# Mutating an antibody against an acidobacterial monooxygenase

A histidine on a helix, with a glutamine and a glutamate right after it, marked our site on the antibiotic biosynthesis monooxygenase from an Acidobacteriota bacterium. The binder was an antibody Fv, numbered sequentially along each chain. All the structures were modeled, so take every effect on binding as a prediction rather than a measurement.

Here is the target: MKDEPNIARLWTGQTTHQEAEAYYRHVREKVIPKLKEIEGHKAAYVLCRPIGERIEFLVMTVWDSMTSIRKFAGAEAERAVVAPEAKAVLFSFDEFVRHYEILS

And the starting antibody: VH: EVQLQESGPGLVKPGGSLSLSCAASGFSISDYSMSWVRQTPERGLEWVAYILRIFNYKYAPSTVKGRFTVSRDNAKNTLYLQMNSLTSEDTAVYYCAAHSVEKRGAFEYWGQGTLVTVSS VL: DIQMTQSPASLSASVGDRVTITCRASENIRNRLAWYQQKPGKSPKLLVYNADSLEEGVPSRFSGSGSGTDFSLTISSLQPEDFATYYCQHYFSVHLTFGSGTKLEIK

Predicted structure:
Amino acid sequence: MKDEPNIARLWTGQTTHQEAEAYYRHVREKVIPKLKEIEGHKAAYVLCRPIGERIEFLVMTVWDSMTSIRKFAGAEAERAVVAPEAKAVLFSFDEFVRHYEILS
Amino acid sequence: EVQLQESGPGLVKPGGSLSLSCAASGFSISDYSMSWVRQTPERGLEWVAYILRIFNYKYAPSTVKGRFTVSRDNAKNTLYLQMNSLTSEDTAVYYCAAHSVEKRGAFEYWGQGTLVTVSS
Amino acid sequence: DIQMTQSPASLSASVGDRVTITCRASENIRNRLAWYQQKPGKSPKLLVYNADSLEEGVPSRFSGSGSGTDFSLTISSLQPEDFATYYCQHYFSVHLTFGSGTKLEIK
Repeated sequence: MKDEPNIARLWTGQTTHQEAEAYYRHVREKVIPKLKEIEGHKAAYVLCRPIGERIEFLVMTVWDSMTSIRKFAGAEAERAVVAPEAKAVLFSFDEFVRHYEILS
Repeated sequence: EVQLQESGPGLVKPGGSLSLSCAASGFSISDYSMSWVRQTPERGLEWVAYILRIFNYKYAPSTVKGRFTVSRDNAKNTLYLQMNSLTSEDTAVYYCAAHSVEKRGAFEYWGQGTLVTVSS
Repeated sequence: DIQMTQSPASLSASVGDRVTITCRASENIRNRLAWYQQKPGKSPKLLVYNADSLEEGVPSRFSGSGSGTDFSLTISSLQPEDFATYYCQHYFSVHLTFGSGTKLEIK
């Protein structure tokens, strides 16, 4: 049996200052709970920083496999999953995510 | 009942400093983003600083940036505005105000206002 | 910075009239617009947020409309207590900007 690395899925989006809390509240209350229901989901990290007049969010989710990610994201796993509620408060966002093998 | 009460009026010479406070009752400021807004007959309403609820990010317009600093003490339920290097252009009625997540940057609670006069 | 152009600067009307006050943004602000009422010697009071959402406790004769760049506040049947100055305000960017106000006088 081989040890397979976990996969990090990275997405970024930006809000205005005024929308930042609404976006974070959506992620905390709607997105993260749904992720916890998916077998193979391991962790979620929501990071932010100010960039000029906007707030950048980096959402990193950790999964045991691409198969588990496809349960969440579907067959086009590199396409971002962005709910209508999130689109309503985002200024801009990645349409495509990046996946990384976690080495340590 | 919800109330915001700014510190009493202030008279300051040009170049001086003044600290305003705003005490809240009937709600917790930790649940809100907080702002300072000033008003004169000539310029109307002008936002001068805010501090966001969840990230403690602060922002102020270029007219006061570097001179005015907003802060809050959630344990004392009090918002502060430190004003330095004051000029006559800073003479105004100063309001504190609160805005929640669902109202974004719309100010749902306002204080009664306090007059700051900067004159020699 | 986003400029807010409010009109008219003043308006006289009679009790029972329907009045409309307008606000134009210099760029698209979606629905991130609020309306305030301010009576002499008092602080501003929120009437409408997100362009068309009525604040709790505000009489139903007040309504807001618009999106993008053009917005309006309507009072469907003017009452004596509606004598005040009305301000629009955007919150689409970090610079929260108010309109210059509309003074509503009751004949």

Target H17 began among heavy-chain Y50, L52 and Y59 and light-chain V94. Nearby, antibody arginines paired with target E19 and E21. Each variant was compared with the parent sequence, meaning the best design up to that point.

## Light-chain V94S

V94, in CDR-L3, rested against target H17 and E53. By prediction, the V94S variant should bind more tightly than the parent sequence. Serine kept that packing and hydrogen-bonded to the backbone of both residues, which valine's side chain cannot do. That probably explained the gain, and we carried it forward.

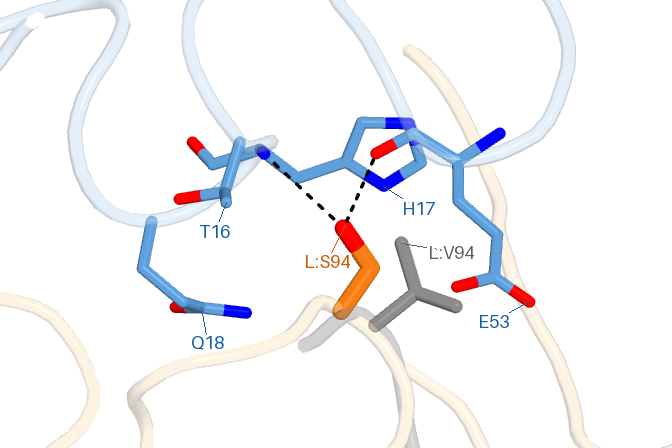
Light-chain V94S near target T16, H17, Q18 and E53, with the old side chain gray, the new one orange and the target blue. Each close-up shows one of several predicted models, with close polar atoms joined by dashes; the description keeps to bonds found in a majority of the models.

## Heavy-chain Y50F+R53L+G105S

Y50, in CDR-H2, hydrogen-bonded to target H17 and Q18. R53 formed a salt bridge with target E21, and G105 grazed Q18. Honestly, this mutant looked like a big step backward in the model. No reliable pose emerged. Losing the hydroxyl or the charge could have hurt, but we couldn't separate the mutations.

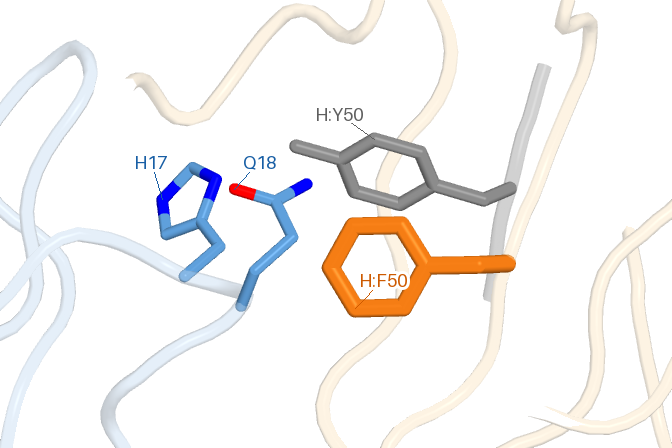
Heavy-chain Y50F beside target H17 and Q18.

## Heavy-chain R53F+R104K with light-chain S94E

R53 and R104 paired with target E21 and E19, respectively, while S94 bonded to the backbone of H17 and E53. This variant was predicted to engage the target far less strongly than the parent sequence. It couldn't be placed with confidence, so any of these lost or altered polar groups might have been responsible.

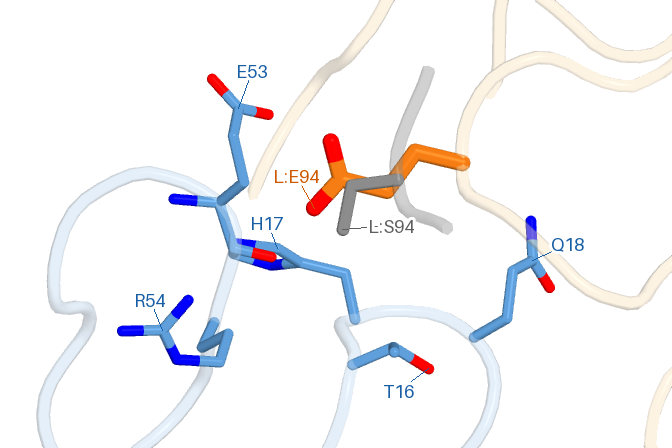
Light-chain S94E with target T16, H17, Q18, E53 and R54.

## Heavy-chain F55N

F55, in CDR-H2, leaned on C48 in a target strand. Our model suggested that F55N enhanced recognition. Yet asparagine made no lasting contact, and heavy-chain R53 now lay near the like-charged target R28. The contacts didn't explain the gain, but F55N joined the parent sequence.

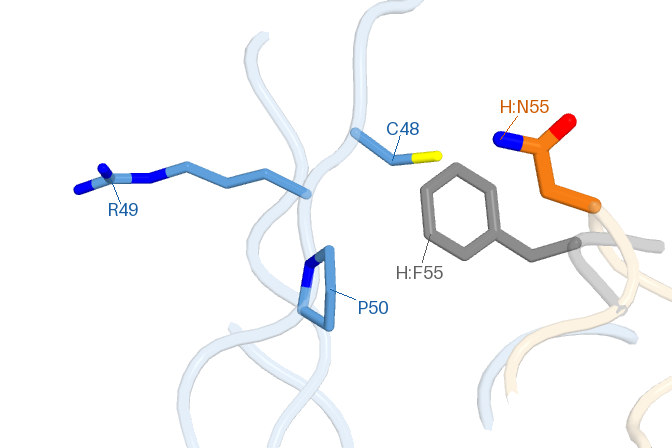
Heavy-chain F55N near target C48, R49 and P50.

## Light-chain S94E

In this parent sequence, S94 hydrogen-bonded to target H17 itself and to the backbone of H17 and E53. The S94E variant should, we predicted, bind far less tightly. Glutamate still touched both residues, but it lost the hydrogen bonds and put a negative charge beside E53. Repulsion likely compounded the loss.

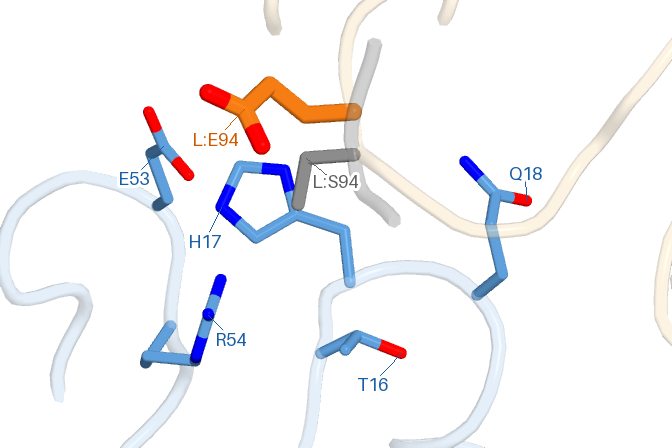
Light-chain S94E among target T16, H17, Q18, E53 and R54.

## Heavy-chain E102D

E102, in CDR-H3, made a salt bridge with target R25. Honestly, the E102D mutant looked like a wash in the model, and we kept glutamate. The shorter aspartate held no steady contact, and heavy-chain Y59 slipped off target E53. Apparently that salt bridge contributed little.

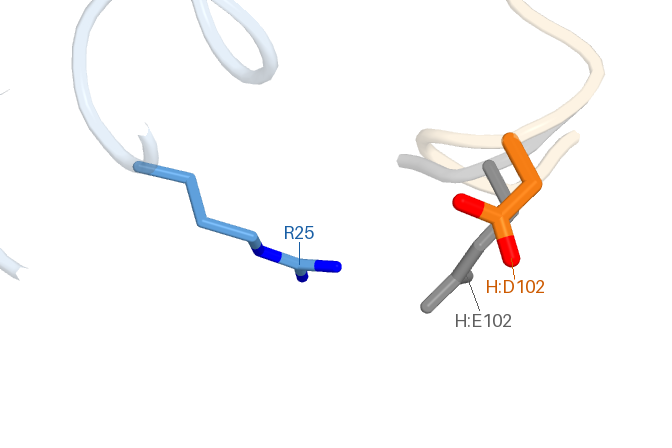
Heavy-chain E102D and target R25.

## Heavy-chain Y50Q+L52E+Y59H

All three original residues touched target H17. Y50 hydrogen-bonded to it and to Q18, and Y59 also bonded to target E53. The modeled variant engaged the target less strongly than the parent sequence.

Q50 held only Q18, E52 hydrogen-bonded to H17, and H59 kept H17 but lost E53. Light-chain S94 let go of E53 too. New heavy-chain contacts with target R25 and A88 evidently didn't compensate, though no single mutation could be blamed.

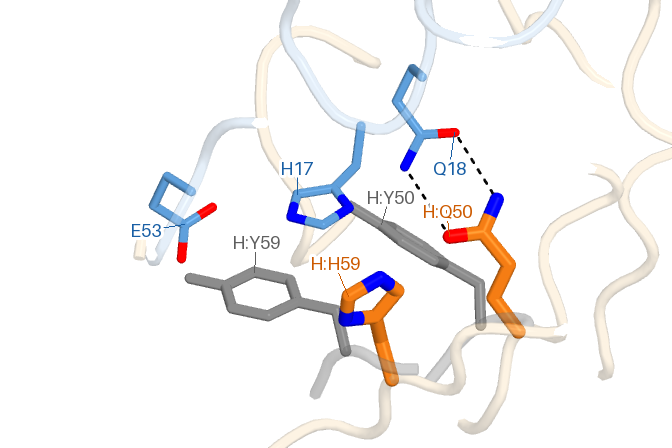
Heavy-chain Y50Q and Y59H around target H17, Q18 and E53.

## Heavy-chain Y50F+I54P+G105N

Y50 bonded to target H17 and Q18, I54 nestled against target A20 and F57, and G105 brushed Q18. Our model suggested that this combination severely hindered recognition. It gave no trustworthy pose. The missing hydroxyl, a proline constraining CDR-H2 and crowding at the former glycine were all plausible causes.

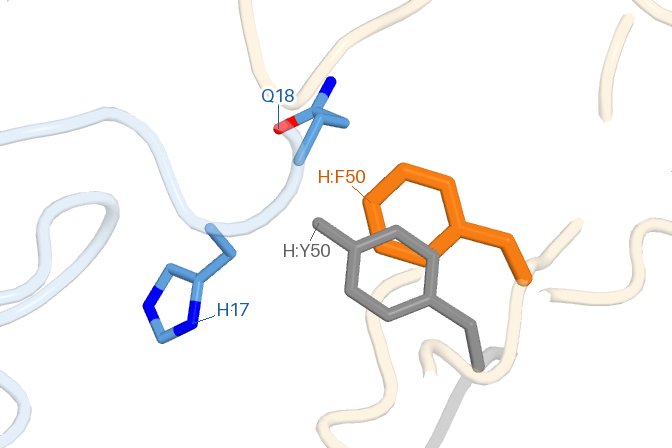
Heavy-chain Y50F next to target H17 and Q18.

## Heavy-chain R53Y

R53 lay against target E21 and paired with its charge, despite having target R28 nearby. The R53Y variant should bind less tightly than the parent sequence, by our prediction. Tyrosine still touched E21 but couldn't form the salt bridge, and heavy-chain I54 traded target F57 for E21. The ion pair was probably worth the nearby repulsion.

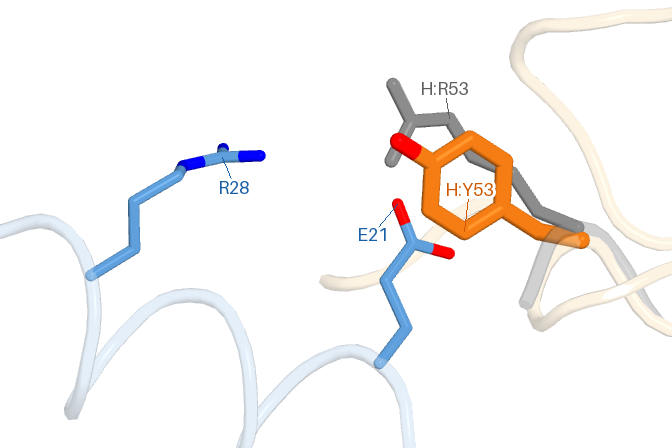
Heavy-chain R53Y with target E21 and R28.

## Light-chain S94V

This mutation put the original valine back where serine bonded to target H17 and E53. Honestly, the modeled mutant looked like a step backward. Packing at position 94 survived, but its hydrogen bonds vanished. Heavy-chain Y59 also lost E53, and heavy-chain Y50 stopped packing against Q18. The serine hydroxyl seemed to help organize this whole corner.

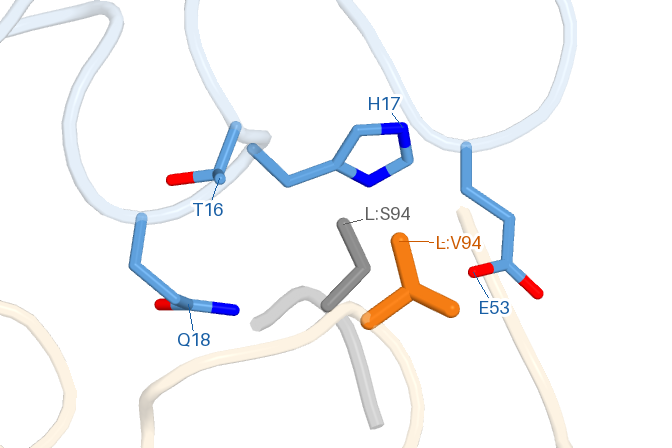
Light-chain S94V beside target T16, H17, Q18 and E53.

## Heavy-chain Y57A

Y57, in CDR-H2, covered target C48, P50 and I55. The Y57A variant was computed to engage the target less strongly than the parent sequence. Alanine only just reached I55, presumably leaving this nonpolar strand patch uncovered.

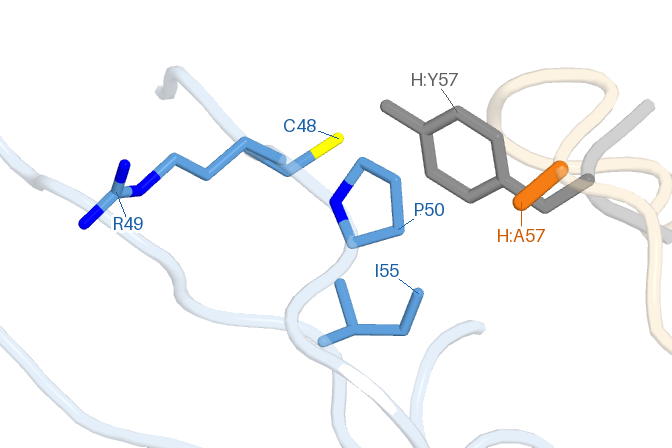
Heavy-chain Y57A over target C48, R49, P50 and I55.

## Heavy-chain I54K

I54 sat against target A20 and F57, between helix and strand. Our model suggested that I54K greatly hindered recognition. With no dependable pose, we could only infer that a long, charged side chain suited this greasy spot poorly.

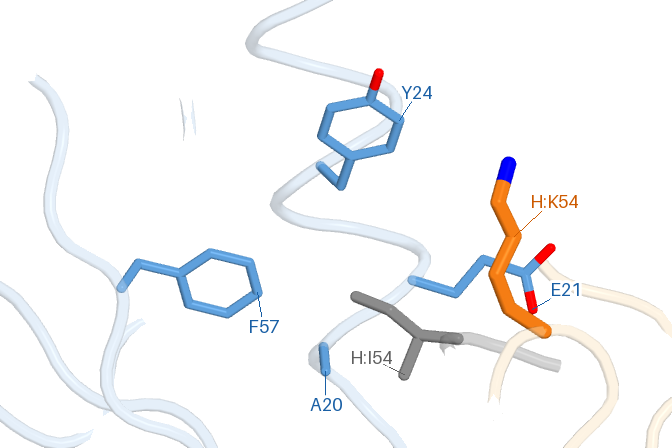
Heavy-chain I54K near target A20, E21, Y24 and F57.

## Light-chain S93Y

S93, in CDR-L3, only skimmed target Q18. The S93Y variant should bind about as well as the parent sequence, according to the model. Tyrosine reached target F91, but that extra contact apparently added little, and serine stayed.

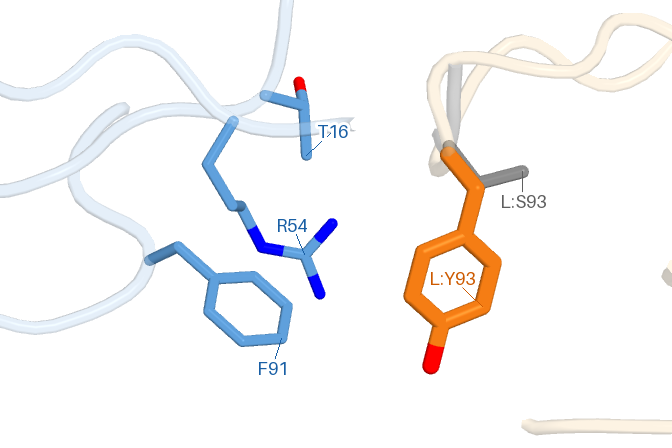
Light-chain S93Y with target T16, R54 and F91.

## Heavy-chain H99W with light-chain N31D+S93Q

H99, in CDR-H3, and S93 each grazed target Q18, while N31, in CDR-L1, had no consistent contact. Honestly, this mutant looked like an improvement in the model, and it became the parent sequence.

W99 packed against Q18 as heavy-chain Y50 gave up its own packing there. Q93 brushed target T16 and Q18, and D31 stayed clear. The larger ring may have helped, but no variant isolated it.

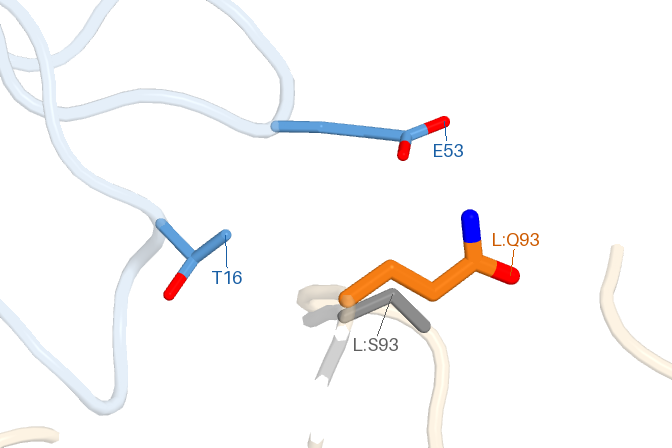
Light-chain S93Q near target T16 and E53.

## Heavy-chain Y59R

Y59 lay against target H17 and E53. In the prediction, the Y59R variant engaged the target less strongly than the parent sequence.

Arginine kept H17, formed a salt bridge with E53 and bonded to the backbone of target G52. The light chain gained contacts too. However, heavy-chain Y50 lost its hydrogen bond to H17, light-chain S94 lost its bond to that residue's backbone, and light-chain R30 released target A88. Those losses may have outweighed the new ion pair.

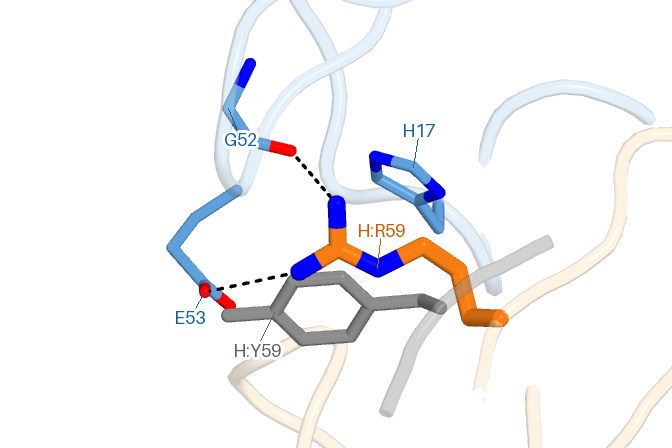
Heavy-chain Y59R with target H17, G52 and E53.

## What the target wanted

The best design carried heavy-chain F55N+H99W and light-chain N31D+S93Q+V94S. Its modeled interface was confident, and its predicted binding was far better than at the start.

Here is its sequence: VH: EVQLQESGPGLVKPGGSLSLSCAASGFSISDYSMSWVRQTPERGLEWVAYILRINNYKYAPSTVKGRFTVSRDNAKNTLYLQMNSLTSEDTAVYYCAAWSVEKRGAFEYWGQGTLVTVSS VL: DIQMTQSPASLSASVGDRVTITCRASENIRDRLAWYQQKPGKSPKLLVYNADSLEEGVPSRFSGSGSGTDFSLTISSLQPEDFATYYCQHYFQSHLTFGSGTKLEIK

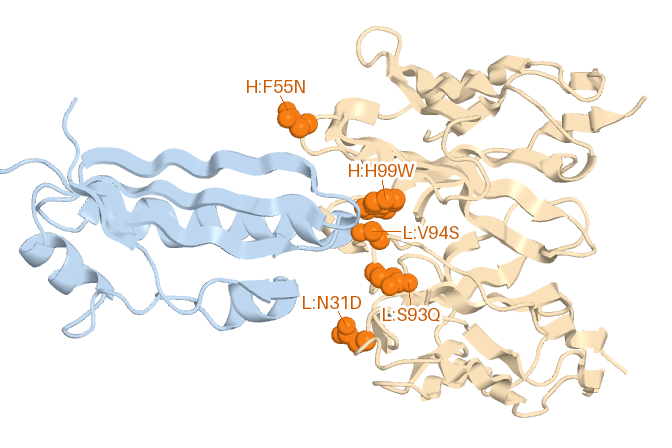
The final complex, with the target pale blue, the antibody pale orange and side chains that differ from the start as orange spheres.

The predictions favored a small hydroxyl at light-chain 94, bonding to target H17 and the E53 backbone. They also favored keeping the heavy-chain tyrosines around H17, at 59 and, less certainly, at 50, which was never changed alone. Elsewhere on the heavy chain, they preferred arginine at 53 for target E21, a nonpolar residue at 54 for A20 and F57, and a broad ring at 57 for C48, P50 and I55.

Target E19 stayed paired with heavy-chain R104 and light-chain R32, though neither was tested in isolation. Heavy-chain 55 did better with asparagine than phenylalanine, while heavy-chain 102 and light-chain 93 tolerated the changes tried.

Above all, the predictions argued against an acid at light-chain 94, a lysine at heavy-chain 54, and new contacts gained at the expense of the hydrogen bonds around target H17.